# Editing a minibinder against a thioredoxin family protein

The starting design is an 86-residue minibinder that lays two helices across a loop-rich, acidic surface of a thioredoxin family protein from Burkholderiales.

Starting design: DRRRRRFSRRHRRLLERLERALRVVERLASRAERGGDSGDRRRRRYRRWRRILAMMARELRREGSEDIEEIVERVIEKFEERLRRQ

Target: MPMPAPPHPTALLVACLCAEWCSTCREYRTLFDQLAAHMAGVRFVWIDIEDDAELVDPIEVEDFPTILIASRNQAVFFGTVLPHIQTLQRLIETHQTGSGPAAPTDVEVKGLIDRLWQRTGTTP

The predicted pose of the binder on its target:
Amino acid sequence: MPMPAPPHPTALLVACLCAEWCSTCREYRTLFDQLAAHMAGVRFVWIDIEDDAELVDPIEVEDFPTILIASRNQAVFFGTVLPHIQTLQRLIETHQTGSGPAAPTDVEVKGLIDRLWQRTGTTP
Amino acid sequence: DRRRRRFSRRHRRLLERLERALRVVERLASRAERGGDSGDRRRRRYRRWRRILAMMARELRREGSEDIEEIVERVIEKFEERLRRQ
């Protein structure tokens, strides 16, 4: 029984911008990694705003955790979320089913999305 | 008298990261300002790293290092003054 391939089922990228020295981030990292193991068709990326500075400069992060969700080369969400993993899961599920309107983001966030796709597509 | 607090390994690593971040902010603050996209990008990078410093200082304050947050604020004021001058 043939199943149609959904358009771009692996085109969703979820990045968390955080810092190793932040205790909230360390706790969230564990939950983020567990969620990544359960959600097929989504690329999860953990970004440290200091250690990965060349990747994220000059994007400002005001609080942790900050989540970027992208479909193809467009952000569909960029903002701080409460550190509850069910919130992230629901947010991802909302965007998995199609291309919603782009979130209003500046050019630097679009550049980050492009760099993240290149990095995850060539995973070291 | 055991007044010297023994900082955790995480606390010492955060202080090392703070020192590195201060050097980045100093470098960004000491370069001549230019208009246009290059200048805008540099100003955004300065603001980004300034915010990182503030977040690090707040984390250190939660660990009992309130003097460091105050020192960071004074250093940032000097960088802001340098940016406004000339």
């Amino acid at each position: 029984m043939p199943m149609p391939a959904p358009p771009h089922p692996t085109a969703l990228l979820v990045a968390c911008l955080c810092a190793e020295w932040c205790s909230t981030c360390r706790e969230y990292r564990t939950l983020f990694d567990q969620l990544a193991a359960h959600m097929a068709g989504v690329r999860f990326v953990w970004i440290d705003i200091e250690d990965d500075a060349e990747l994220v400069d000059p994007i400002e992060v005001e609080d942790f955790p900050t989540i970027l969700i992208a479909s193809r080369n467009q952000a569909v969400f960029f903002g701080t979320v409460l550190p509850h993993i069910q919130t992230l899961q629901r947010l991802i599920e909302t965007h998995q089913t199609g291309s919603g309107p782009a979130a209003p983001t500046d050019v630097e966030v679009k550049g980050l999305i492009d760099r993240l796709w290149q990095r995850t597509g060539t995973t070291p | 008298d055991r007044r010297r607090r023994r900082f955790s390994r995480r606390h010492r690593r955060l202080l090392e990261r703070l020192e590195r971040a201060l050097r980045v902010v100093e470098r960004l603050a000491s370069r001549a300002e230019r208009g246009g996209d290059s200048g805008d990008r540099r100003r955004r990078r300065y603001r980004r790293w300034r915010r990182i410093l503030a977040m690090m200082a707040r984390e250190l304050r939660r660990e009992g290092s309130e003097d460091i947050e105050e020192i960071v604020e004074r250093v940032i004021e000097k960088f802001e003054e340098r940016l406004r001058r000339q």

The binder's second helix makes most of the contacts. Its arginines pair with target D57, E60 and E62, while its W49, I52 and M55 rest against target A53, I49 and F64, respectively. From the first helix, R17 and R20 reach target E50. Binder L14, M55, M56 and E59 gather around target W21.

All structures, and all judgments of whether binding rises, falls or holds, are computed rather than measured. Each candidate edits the parent sequence, meaning the best binder so far, and is compared with it.

## L14F/R20H

Would you expect L14F/R20H to help this binder engage the target? No, it is predicted to hinder engagement severely. Phenylalanine still meets target W21, but histidine loses the salt bridge to target E50, and binder R45 lets go of target D57. Either edit could be responsible.

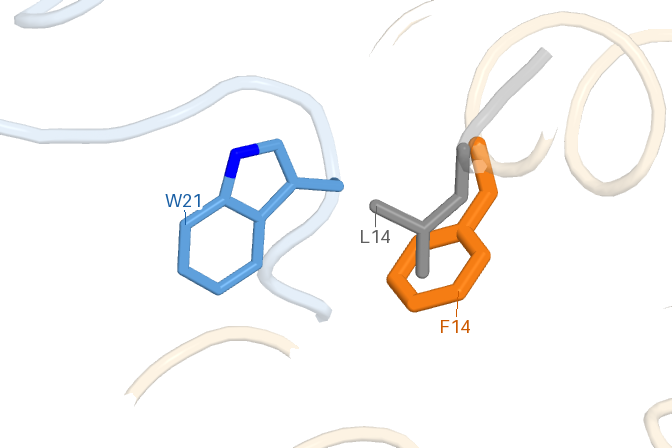
L14F beside target W21, with the old side chain gray, the new one orange and the target's residues blue. Dashes in these pictures mark polar contacts in a single prediction; a bond that most other predictions lack is treated as absent in the text.

## M55L

Does M55L represent an improvement in binding? Yes, a predicted improvement. Leucine keeps methionine's contacts with target W21 and F64 and adds target D63. Its less flexible hydrophobic side chain may fit these aromatic rings more economically. M55L is carried forward.

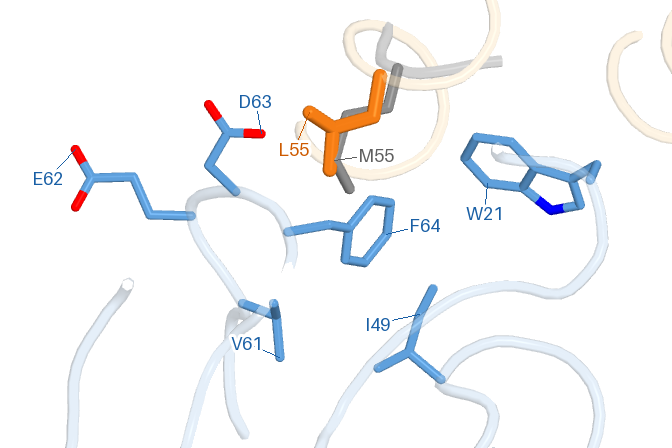
M55L among target W21, I49, D63 and F64.

## R13I/R48Y

Is this binder improved by R13I/R48Y? It appears so in the prediction. Binder position 13 has no stable contact before or after. Y48 keeps arginine's hydrogen bond to the backbone of target I49, loses the one to target I59, and gains packing against target A53 and V56. An aromatic ring plausibly suits this partly nonpolar patch, though neither edit is tested alone. Both join the parent sequence.

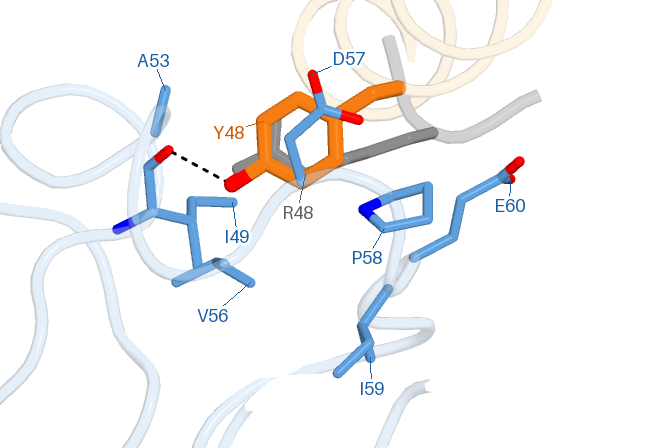
R48Y among target I49, A53 and V56 through E60.

## R58Q

Which direction does predicted binding move with R58Q? Downward. Arginine forms a salt bridge with target D63 and a hydrogen bond to the backbone of target E62. Glutamine holds neither and the binder shifts, suggesting that charge and reach matter here.

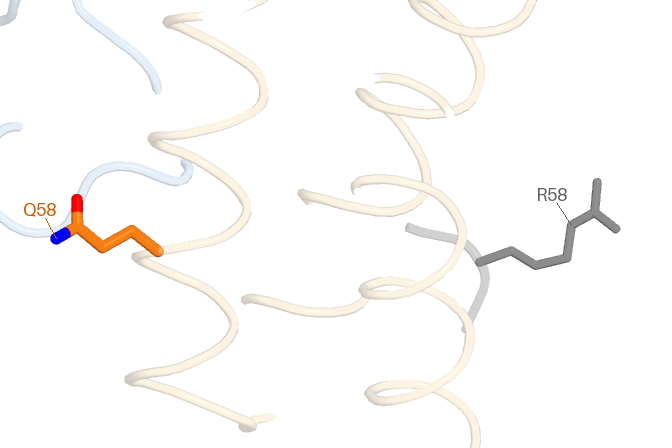
R58Q, with the old binder laid onto the new pose.

## A21L/Y46V

Should A21L/Y46V help the binder engage? No, it is expected to hinder engagement. Neither position steadily touches the target in either design, so direct contacts do not explain this. The binder moves and its L14 leaves target W21, perhaps because its own helices pack differently.

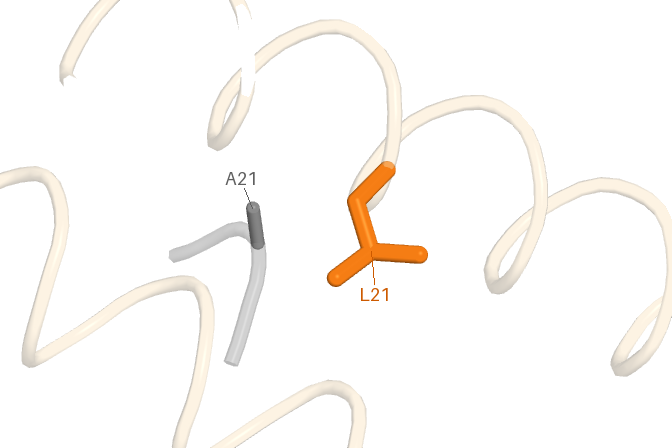
A21L, with the old binder superimposed on the new pose.

## A21L/R51S

Is A21L/R51S an improvement? No, a large predicted regression. Serine still touches target E60 but loses arginine's salt bridge to it and the contact with target V61, and the binder repositions. The lost charge is a plausible cause, although A21L, still off the interface, may contribute.

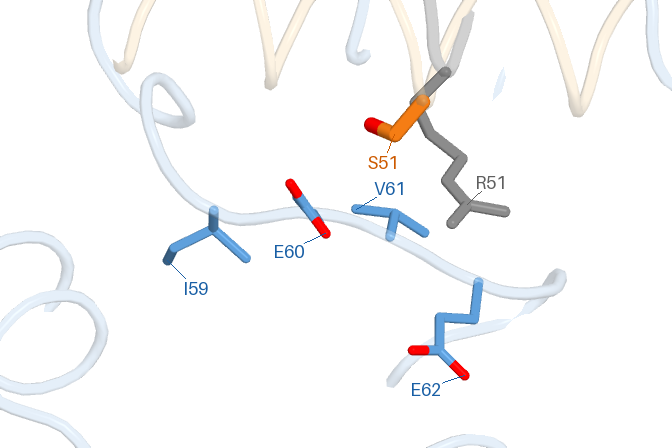
R51S beside target I59 through E62.

## A32I/W49R

Is the binder improved by A32I/W49R? It appears not; predicted binding worsens sharply. In the parent sequence, W49 lies against target E50 and A53, while A32 sits in a loop without lasting target contact. The candidate cannot be placed reliably, so its contacts are unknown.

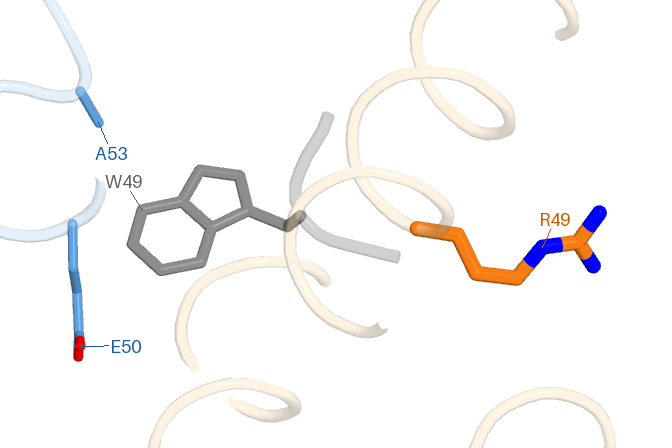
W49R laid onto the parent's pose, near target E50 and A53.

## I52V

Which way does binding move with I52V? Nowhere much; the prediction stays about flat. Valine, one carbon smaller, preserves the hydrophobic contact with target I49. Binder L14 and R17 lose target W21 while binder I68 gains it, so such rearrangements need not be costly. The parent sequence keeps I52.

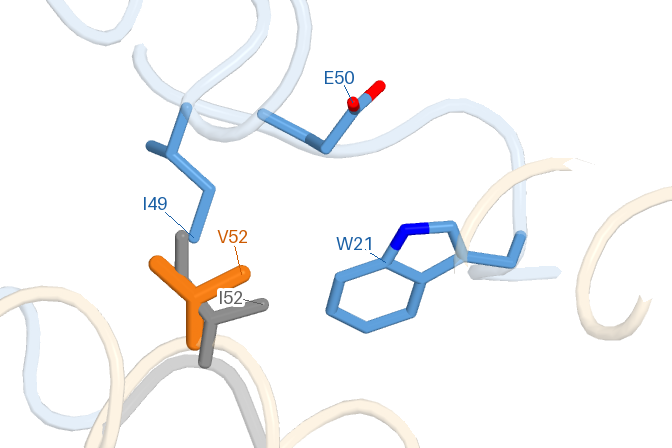
I52V beside target W21, I49 and E50.

## R10D/W49R

Would you expect R10D/W49R to aid engagement? No, modelled engagement is far poorer. The edits replace R10, which touches target S23, and the ring that covers target E50 and A53. No trustworthy pose emerges to separate the effects of charge reversal and lost packing.

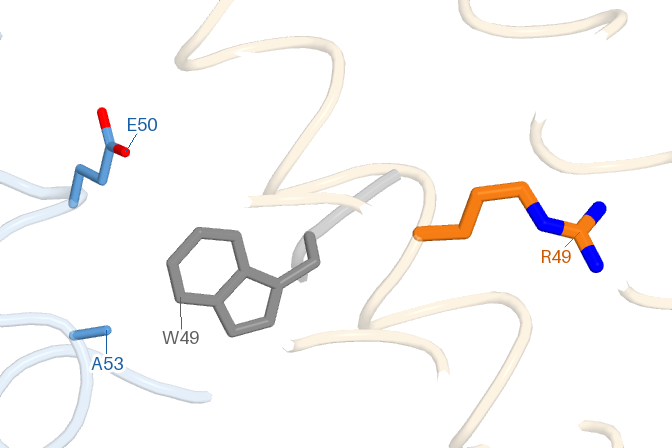
W49R near target E50 and A53, overlaid on the parent's pose.

## L14V

Does L14V improve binding? No, it is a large computed regression. Leucine reaches target W21, whereas valine makes no stable contact. The binder shifts, and its R17 loses contacts with target E20, W21 and E50. Valine is probably too short, and it is also less favorable in a helix.

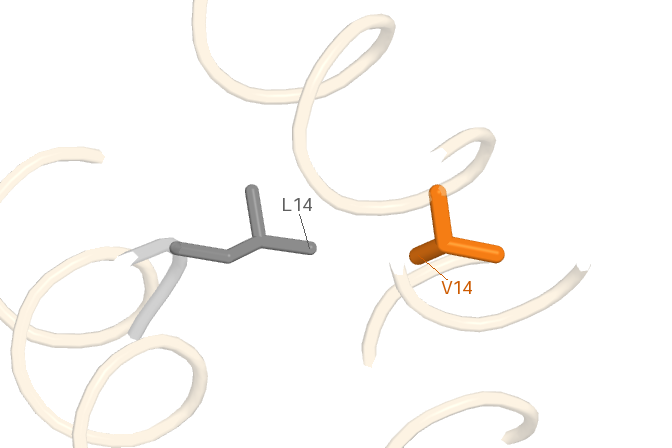
L14V, with the old binder placed on the new pose.

## R17Y/R58M

Is this binder improved by R17Y/R58M? Apparently not; computed binding falls steeply, with no dependable pose. R17 forms salt bridges with target E20, E50 and D51, and binder R58 with target D63. Neutral replacements presumably forfeit attraction to both acidic patches.

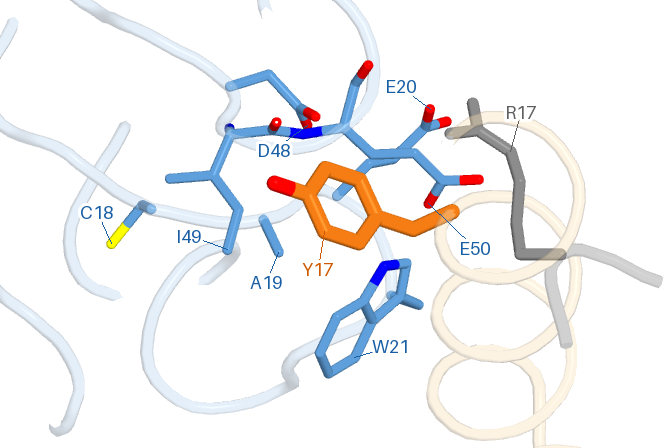
R17Y on the parent's pose, near target E20, W21 and E50.

## I52E

Where does predicted binding go with I52E? Far downward. Isoleucine sits against target I49, but the glutamate candidate finds no convincing placement. Since valine is tolerated, the likely problem is burying a charge at a hydrophobic contact.

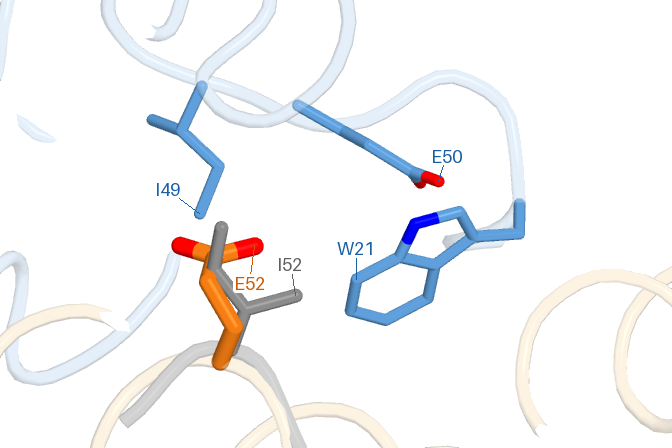
I52E on the parent's pose, beside target W21, I49 and E50.

## M56W

Would M56W help the binder engage? No, it is predicted to be a major hindrance. Tryptophan touches target W21 as methionine does, but the pose changes and binder L14 and R17 lose that ring. The extra bulk may crowd a shared site.

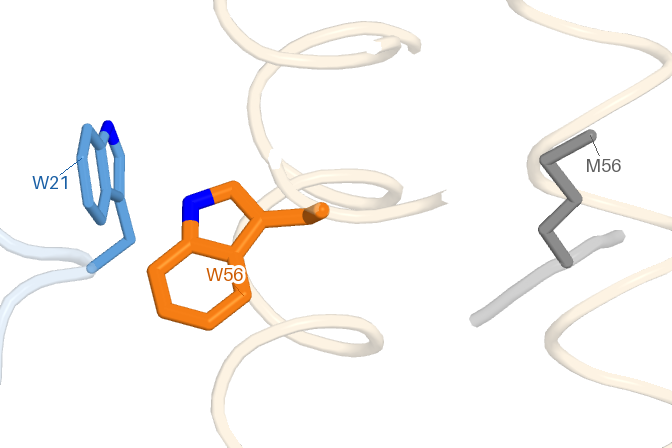
M56W beside target W21, with the old binder laid onto the new pose.

## R45K/W49R

Does R45K/W49R represent an improvement? No, a severe predicted regression, leaving the pose uncertain. Lysine retains the charge that R45 offers target D57, while W49R removes the ring against target E50 and A53. Every candidate containing W49R fares much worse, which casts suspicion on it, although it never appears alone.

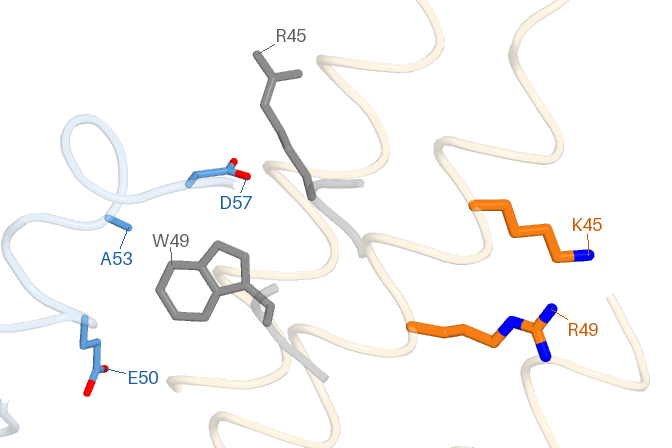
R45K/W49R on the parent's pose, near target E50, A53 and D57.

## Y48K/M56F

Is the binder better with Y48K/M56F? It appears not; modelled binding worsens greatly. Lysine replaces the ring spanning target A53 and V56 through I59, and phenylalanine adds bulk where methionine meets target W21. Either could hurt, and there is no reliable pose to consult.

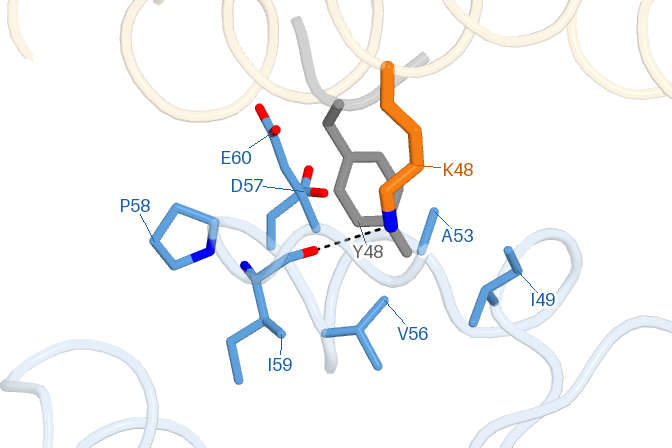
Y48K among target I49, A53 and V56 through E60.

## E59Q

Which direction does binding take with E59Q? Steeply downward, by prediction. Glutamate lies against target W21 and C22 and hydrogen-bonds to both backbone and side chain of target S23. Glutamine only grazes these residues, and the binder moves. As the two are similar in size, the negative charge probably secures those bonds.

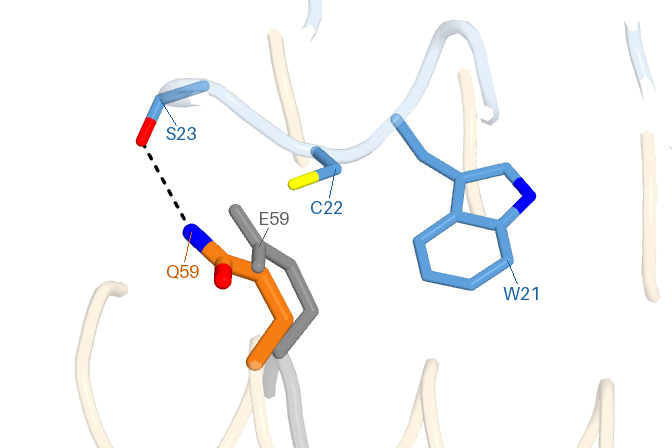
E59Q beside target W21, C22 and S23.

## L14V/R58Q

Would you expect L14V/R58Q to help? No, computed engagement is much weaker. Valine loses target W21, glutamine loses target E62 and D63, and the binder settles differently. Each edit is unfavorable alone, and new contacts from binder R51 to target E62 apparently cannot compensate.

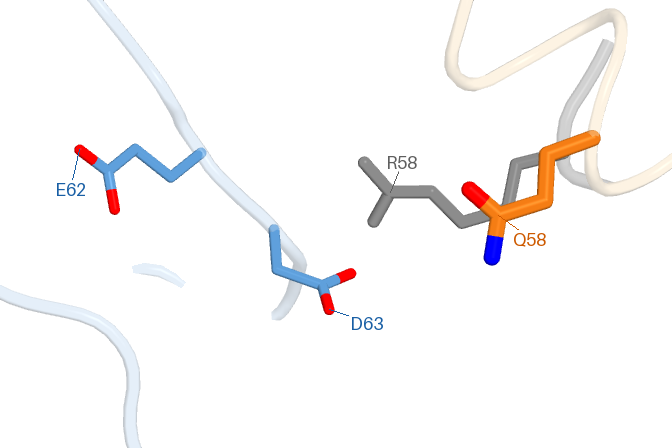
R58Q beside target E62 and D63.

## R51E

Is R51E an improvement in binding? No, a large modelled regression, without a credible pose. Arginine pairs with target E60 and touches target V61, whereas glutamate would likely be repelled by this acidic loop. That reading also fits the candidate containing R51S.

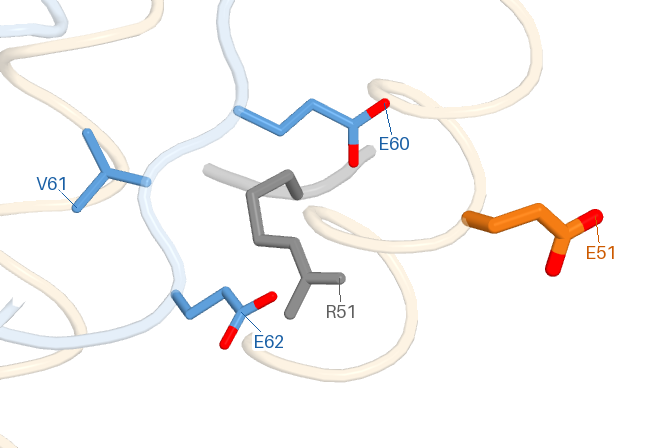
R51E on the parent's pose, near target E60, V61 and E62.

## L55E

Is this binder improved by L55E? It seems not; predicted binding drops heavily. Glutamate keeps leucine's contact with target W21 but loses target F64, and the pose changes. A charge probably suits this aromatic patch less than nonpolar methionine or leucine does.

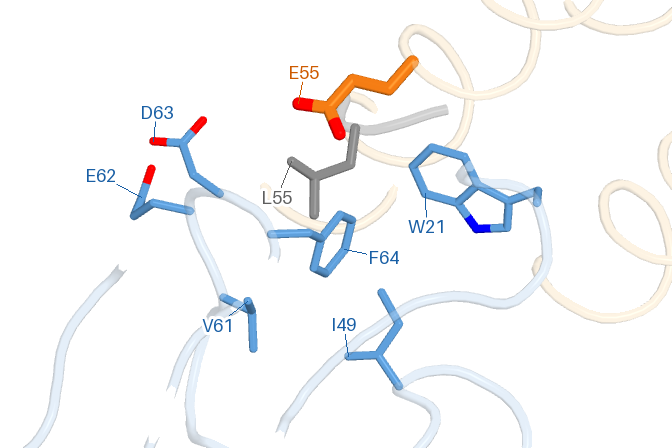
L55E among target W21, I49, D63 and F64.

## What this target wants from a binder

The best design carries R13I/R48Y/M55L. It is predicted to bind far better than the start, with a confidently modelled interface.

Its sequence: DRRRRRFSRRHRILLERLERALRVVERLASRAERGGDSGDRRRRRYRYWRRILALMARELRREGSEDIEEIVERVIEKFEERLRRQ

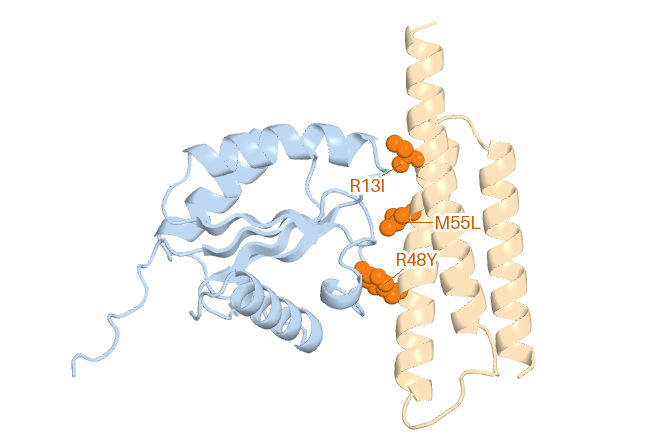
The whole final complex, with the target pale blue, the binder pale orange and side chains changed from the start as orange spheres.

The predictions favor a closely fitted hydrophobic center: binder L14, L55 and M56 around target W21, with L55 also reaching target F64, and isoleucine or valine at binder position 52 against target I49. Aromatic binder residues Y48 and W49 appear to suit the surface around target A53, though that evidence comes from paired edits.

Around this center, they favor arginines facing acids: binder R51 at target E60, binder R58 at target D63 and, less certainly, binder R17 at target E20, E50 and D51. Binder position 59 instead calls for glutamate, hydrogen-bonded to target S23.

On the binder, the predictions argue against shortening L14, enlarging M56, putting acids at positions 51, 52 or 55, neutralizing R58 or E59, and probably trading either Y48 or W49 for a basic side chain.